Biochemist: The target is a probable molybdenum cofactor guanylyltransferase from Planococcaceae.

Target sequence: MTSTVGILLAGGLSRRFGSPKAFAVMEETFFYERAYRALIEVCDRVVIVSRAELIPCFPAKYKVITDLDWISGQGPLAGILSGMTTIPAEKYVVLPCDMPFIGSKEIGKLVTLASTTADITAVINDTEKIPLLSVWDSRIKEQLQTELENGQLRVMKFMDKVTTQWIETSTIHENPLVFRNLNYPQV

Starting minibinder: MTEKRKEVVEELVKKYAEELLKKYGEKVELEEPEIHYSKEEVVAAIITLKPKDDKNIIYKGFLLLRFDEESDSDNPVVVKFKPSVARQ

Predicted starting complex, target first:
């Protein structure tokens, strides 16, 4: 039995308006709610990584953290390491909140397809890589920490330094639009 | 969400919109606020202000409220965002 923890990246702000993406709405549901539901039906636990000013706005039932102090505000890798540090597990499923069409079926397929030999299994749509929809093996946590300590903040650069398997969206869902990031509504 | 809490939401949204109007003065038009409620007692309100003399610009204010699901207090957590600007 493999322990699996969902890491919900919920600290993003809209570049155009500076509003929090986690609280964008689609079909009367906040993005954070949709992403949480997708993860919790597959994972044993879920940790939400967000901004300090937003923590009071999440209902108390959610486990919500900020980045670790020493890497605060330094992008998605910081959020992933912070989640790994907070809840130890064998595998981590990363999902950004601005992919509101991803549900538990897609997460379940990704986890089932995740390589046992690769360090990271992530999604690709033809030529477009979607690195933050991915499964991360805990064995690379120390390497991730070292790279962040050395100032490496770029996701793709880190993923090039480990064994990463890319899975086509078509193996997970027939409609590639399910995998799009959404700036809806434009807030 | 209770009717009392909805009344609190409406009052806080109105107050926030009035604060934004004071900041930008009479040179902007205020659109009807967009208010989104969740079953988890979280509310997001979006305030749109449009400059009268530059139709290529929009200001948006964003307000978050959260009521305590386990308390009978009607006094929510309030987080205000500074209005942002974009060209259309």

Structural biologist: All structures and binding outcomes here are computed, not measured.

Biochemist: The binder's Phe81, on strand 5, rests against the target's Pro20 and Leu54. True or false: F81E strengthens binding.

Structural biologist: False; predicted binding weakens. Glutamate keeps Pro20 and forms a salt bridge with target Arg51, which apparently cannot replace nonpolar contact with Leu54.

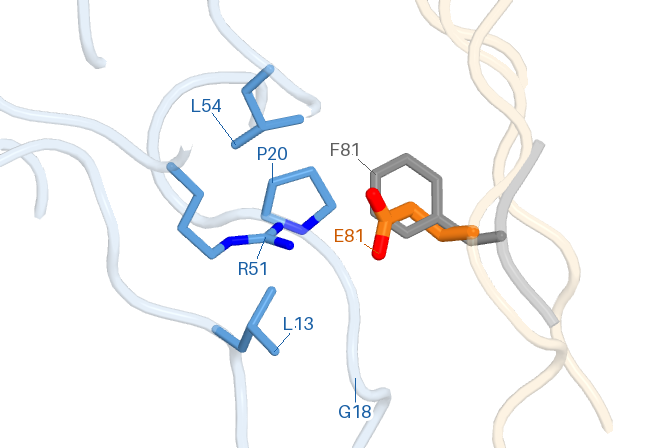
F81E near Pro20, Arg51 and Leu54, with the old side chain gray, the new one orange and target residues blue. Only one of the repeated predictions is pictured each time, with dashes for its possible hydrogen bonds; the text follows the consensus of the predictions, so the two can differ.

Biochemist: Binder Leu64, on strand 4, touches target Phe23 and Cys57. Would L64F leave binding unaffected?

Structural biologist: No, predicted binding rises. The ring also reaches target Pro20 and Leu54, probably filling this hydrophobic patch better. This variant becomes the parent sequence.

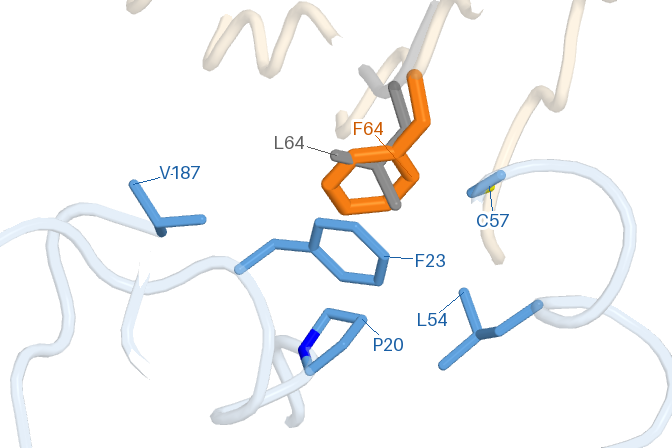
L64F among target Pro20, Phe23, Leu54 and Cys57.

Biochemist: Predict how F64M, replacing that ring in the same patch, affects complex formation.

Structural biologist: It is predicted to be strongly disfavoured. Methionine keeps Phe23 and Cys57 but loses Pro20 and Leu54, suggesting that a flexible chain substitutes poorly for the broad ring.

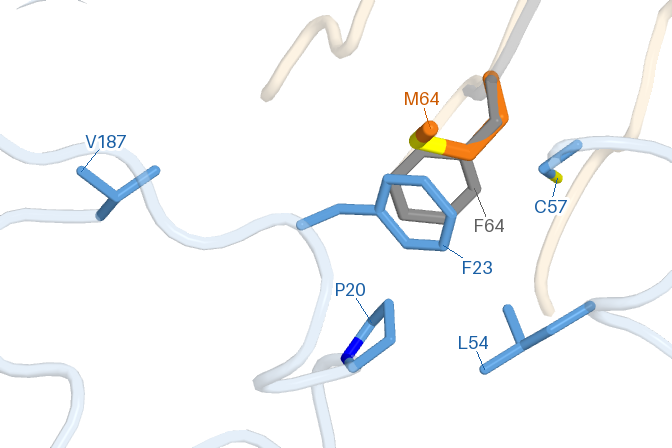
F64M beside target Pro20, Phe23, Leu54 and Cys57.

Biochemist: Binder Arg66, on strand 4, hydrogen-bonds to the target backbone at Pro56 and Phe58 and lies along Cys57 to Pro59. Could R66Q weaken the interaction?

Structural biologist: Yes, it likely weakens it greatly, and no reliable binding arrangement emerges. Glutamine may be too short to reach those backbone carbonyls.

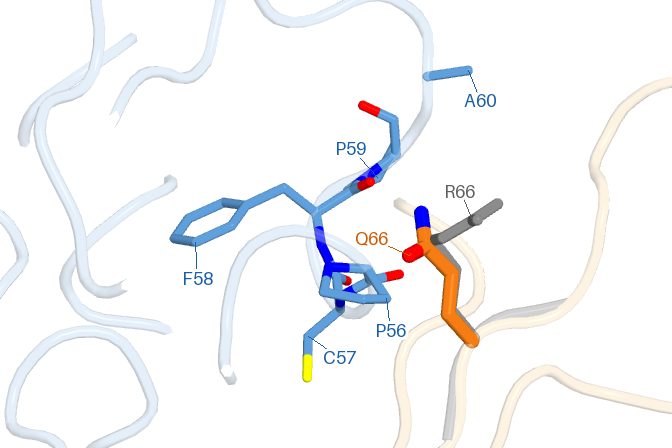
R66Q overlaid on the parent's pose, near target Pro56, Phe58 and Pro59.

Biochemist: Binder Val43, on strand 3, only grazes target Phe30. Is V43Q a gain or a loss?

Structural biologist: A large predicted loss. Glutamine makes no lasting target contact, so its own contacts explain little. Valine suits strands, and replacing it may disturb the sheet.

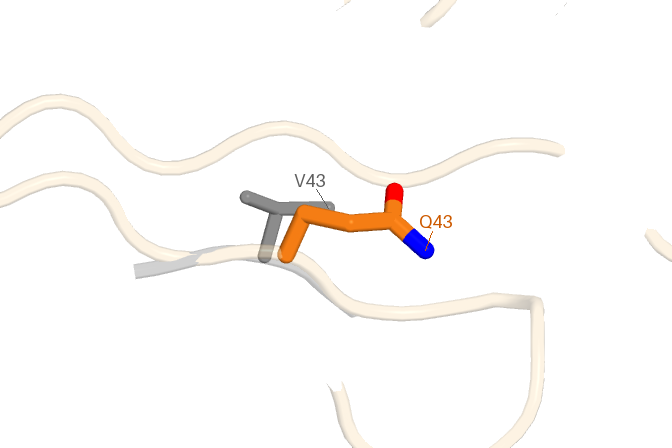
V43Q, with no target residue close enough to draw.

Biochemist: Binder Glu34 skims target Gln186, Phe62 meets target Ser19, and Phe64 and Arg66 sit as before. True or false: combining E34A, F62I, F64Q and R66Y strengthens binding.

Structural biologist: False; predicted binding is far weaker, with no dependable placement. Losing both the hydrophobic ring at 64 and the arginine could explain it, but their effects aren't separated.

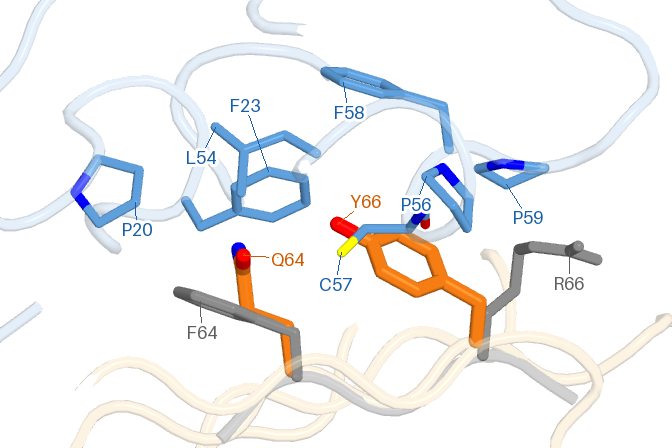
R66Y and F64Q overlaid on the parent's pose, near target Phe23, Pro56 and Cys57.

Biochemist: Binder Ala44 touches target Phe30, Ile46 meets target Gln186 and Val187, Phe62 meets target Ser19, and Phe81 covers target Leu13, Pro20, Glu53 and Leu54. Would A44E, I46T, F62H and F81W together leave binding unaffected?

Structural biologist: No, predicted binding drops sharply. Threonine loses isoleucine's contacts, while the others keep theirs and tryptophan adds a hydrogen bond to target Gly18's backbone. The lost packing, or a charge against Phe30, may be responsible.

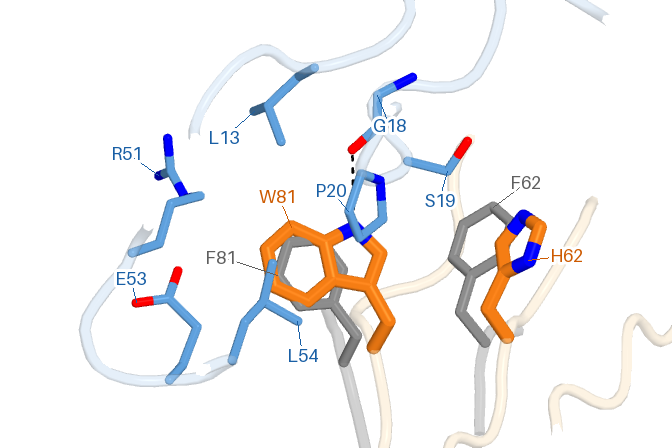
F81W and F62H near target Gly18, Ser19, Pro20 and Leu54.

Biochemist: In a binder loop, Lys39 brushes target Glu33, while Glu40 pairs with target Lys61 and hydrogen-bonds to target Tyr32 and Tyr62. Binder Val42 contacts target Phe23, Phe30 and Pro59. Predict the outcome of K39D, E40L and V42S, plus R66K at the backbone-binding arginine.

Structural biologist: Complex formation is predicted to be strongly disfavoured, with no convincing docked structure. Polar anchors and nonpolar packing probably disappear together, so I can't blame one change.

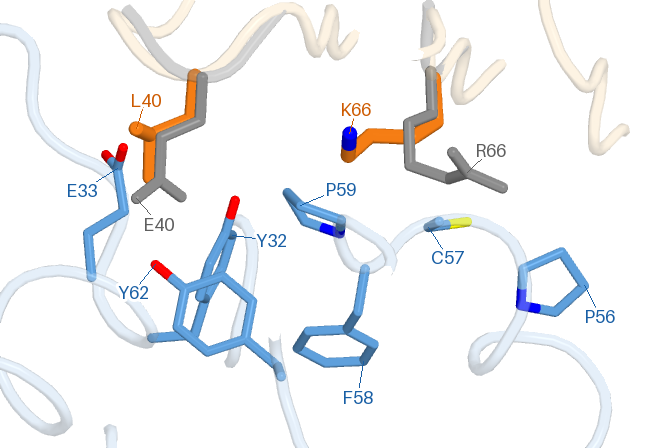
E40L and R66K overlaid on the parent's pose, near target Tyr32, Pro59 and Tyr62.

Biochemist: Binder Glu34, on strand 2, just reaches target Gln186. Could E34K weaken the interaction?

Structural biologist: Unlikely; it is predicted to strengthen it, and joins the parent sequence. Lysine only skims target Gln186 and Val187, while binder His36 gains contact with target Glu28. A positive charge may suit the target chain's nearby end, though the contacts are thin evidence.

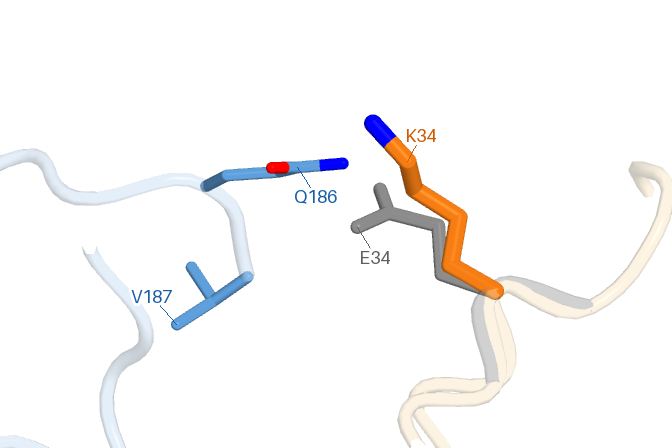
E34K beside target Gln186 and Val187.

Biochemist: Binder Ala86, on strand 5, leans on target Phe17. Is A86V a gain or a loss?

Structural biologist: Seemingly neither; the prediction is a wash. Valine still touches Phe17, but binder Ile58 and Ser84 stop packing there, perhaps offsetting the added bulk.

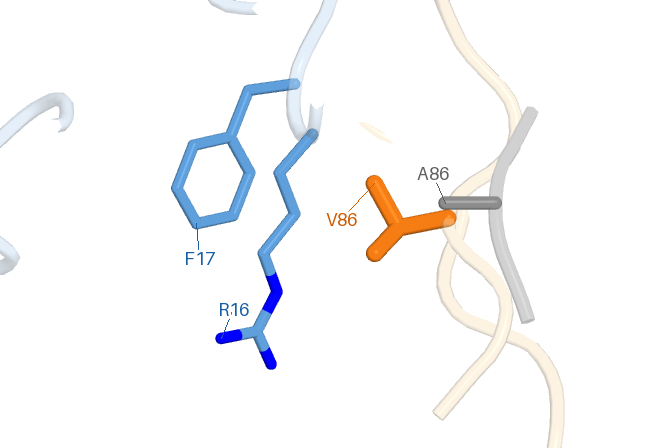
A86V beside target Arg16 and Phe17.

Biochemist: Binder Phe64 and Phe81 share the target patch around Pro20 and Leu54, while binder Val78 and Lys80 have no stable target contacts. True or false: combining F64L, V78A, K80Y and F81Y strengthens binding.

Structural biologist: True, predicted binding improves, making this the parent sequence. Tyr80 now covers target Pro20, Glu53 and Leu54, Ala78 meets target Pro56 and Cys57, and Tyr81 leaves the interface. Leu64 keeps target Phe23 and Cys57. Strand 5 seems to shift by one residue, possibly making the ring at 64 dispensable, but no single change earns the credit.

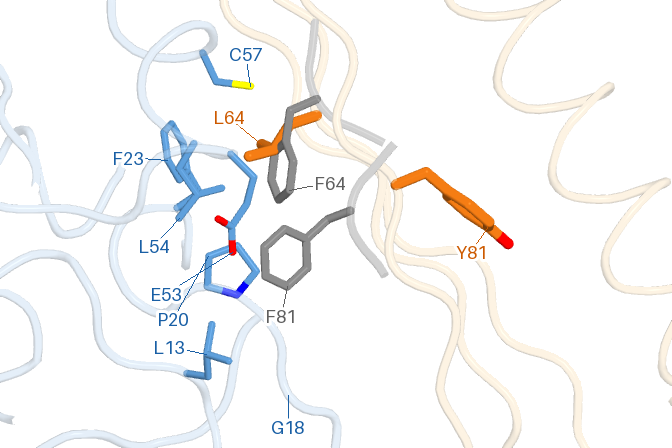
F64L and F81Y near target Pro20, Phe23, Leu54 and Cys57.

Biochemist: Binder Ile35 grazes target Val187, and His36 touches target Val25, Glu28 and Phe30. Would I35N and H36F, with E40L and R66A at the polar anchors, leave binding unaffected?

Structural biologist: No, predicted binding falls steeply, and the binder cannot be placed reliably. Losing the anchors' salt bridge and hydrogen bonds is a plausible cause, though the other changes may contribute.

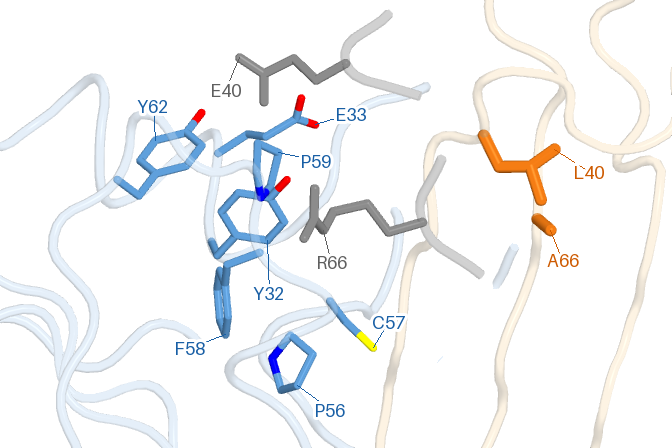
E40L and R66A overlaid on the parent's pose, near target Pro56, Phe58 and Tyr62.

Biochemist: Binder Tyr80 lies over target Pro20, Glu53 and Leu54. Predict the outcome of Y80P.

Structural biologist: Complex formation is predicted to be disfavoured. Proline makes no lasting contact and binder Ala78 loses its packing, although binder Tyr81 reaches Pro20 and Glu53. Proline removes the aromatic ring and a backbone hydrogen-bond donor, probably unsettling the strand.

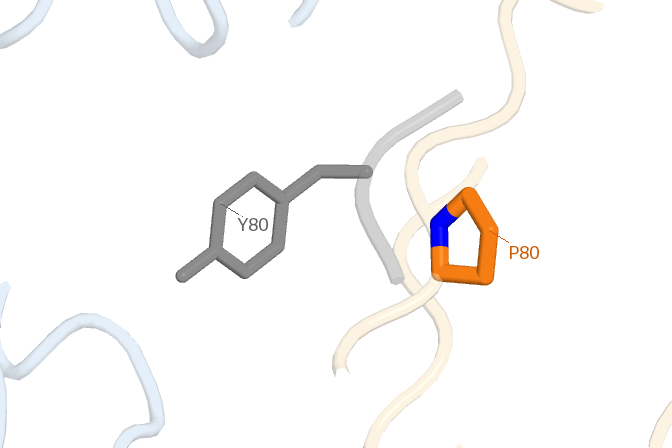
Y80P with the old binder overlaid on the new pose and no target residue close enough to draw.

Biochemist: The binder's terminal Gln88 brushes target Arg16. Could Q88N weaken the interaction?

Structural biologist: Unlikely; it is expected to stay similar, so the parent sequence stands. Asparagine hydrogen-bonds to Arg16, but such a bond at a chain end may be worth little.

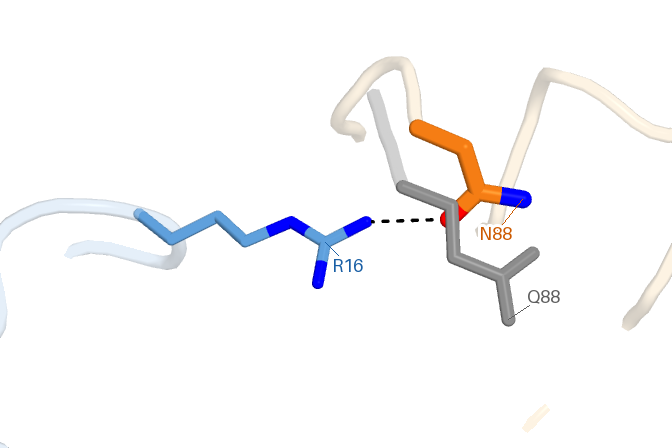
Q88N beside target Arg16.

Biochemist: Binder Ala78 sits against target Pro56 and Cys57. Is A78G a gain or a loss?

Structural biologist: Neither, by prediction, so alanine stays. Glycine hardly reaches them, but binder Arg66 gains packing against Pro56 and binder Glu40 regains its bond to target Tyr32, perhaps compensating.

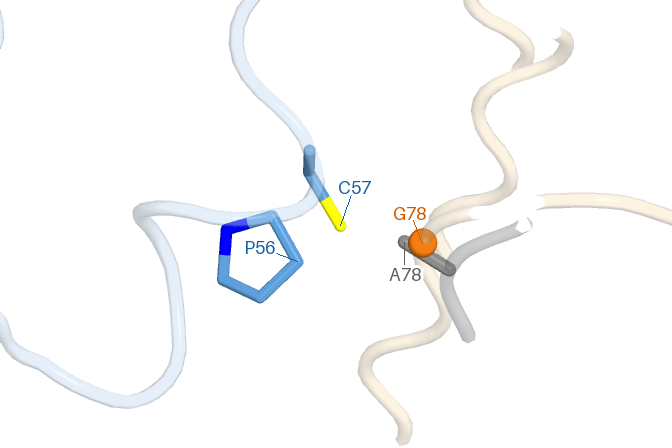
A78G beside target Pro56 and Cys57.

Biochemist: Binder Phe62, on strand 4, now contacts target Ser19, Pro20 and Phe23. True or false: F62L strengthens binding.

Structural biologist: False; predicted binding is essentially unchanged, and phenylalanine stays. Leucine retains only Pro20, suggesting the ring's other contacts add little.

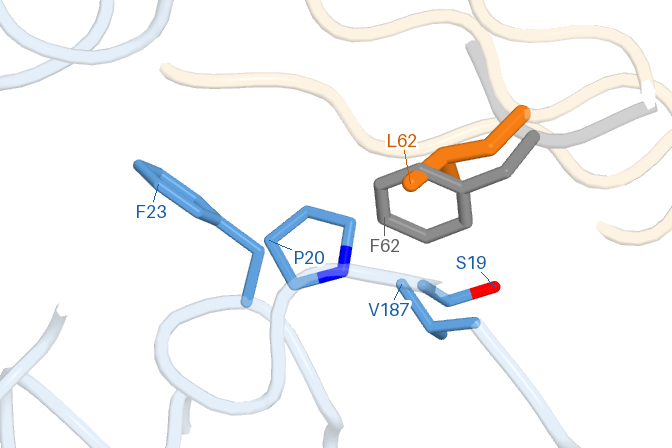
F62L near target Ser19, Pro20 and Phe23.

Biochemist: Binder Ala44 touches target Phe30, Tyr80 covers its patch, Ala86 meets target Arg16 and Phe17, and loop residue Glu69 has no steady partner. Would A44Y, E69H, Y80F and A86K together leave binding unaffected?

Structural biologist: No, predicted binding drops. Those contacts persist, His69 stays unengaged, and Tyr44 even adds target Phe23, so the contacts don't explain the loss.

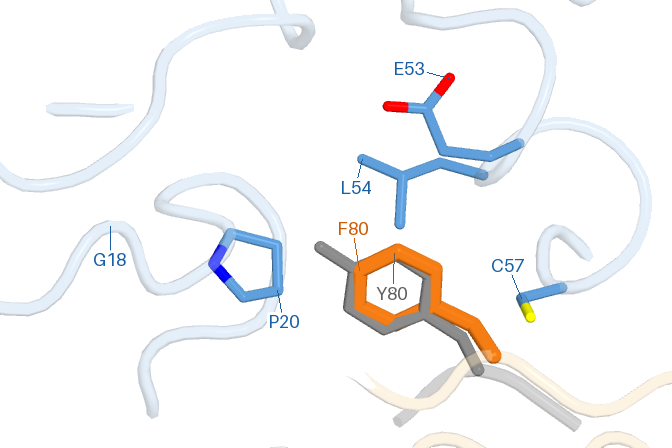
Y80F near target Pro20, Glu53 and Leu54.

Biochemist: Which design is best overall?

Structural biologist: The one carrying E34K, V78A, K80Y and F81Y, with position 64 back to leucine. It is predicted to bind far better than the start, with a confidently modelled interface.

Final sequence: MTEKRKEVVEELVKKYAEELLKKYGEKVELEEPKIHYSKEEVVAAIITLKPKDDKNIIYKGFLLLRFDEESDSDNPVAVYYKPSVARQ

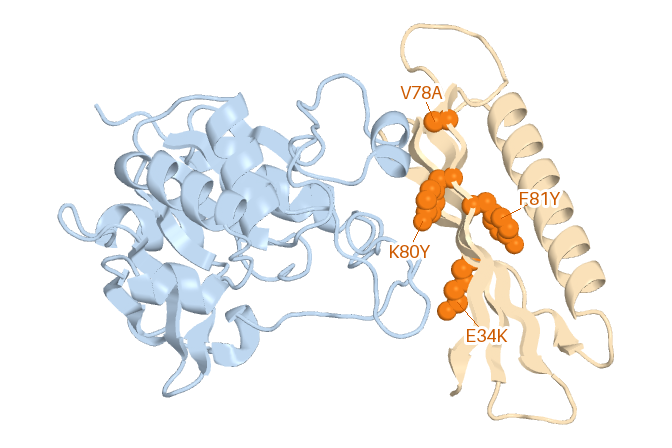
The final complex, with the target pale blue, the binder pale orange and side chains that differ from the start as orange spheres.

Biochemist: What does this target want from a binder?

Structural biologist: The predictions favour a sheet with a nonpolar face and polar anchors. Binder Val42, Ala44 and Leu64 cover the target surface around Phe23, Phe30 and Cys57, while an aromatic on strand 5, here Tyr80, covers target Pro20 and Leu54. Binder Arg66 holds the target backbone at Pro56 and Phe58. Binder Glu40 engages target Lys61 and Tyr62, though no variant tests it alone. Lysine is favoured over glutamate at binder position 34.

Modest changes at binder positions 62, 78, 86 and 88 appear tolerated. The predictions argue against replacing Arg66, putting glutamine at 43, methionine at 64 or proline at 80, or trading the aromatic on strand 5 for a charge, even one that gains a salt bridge.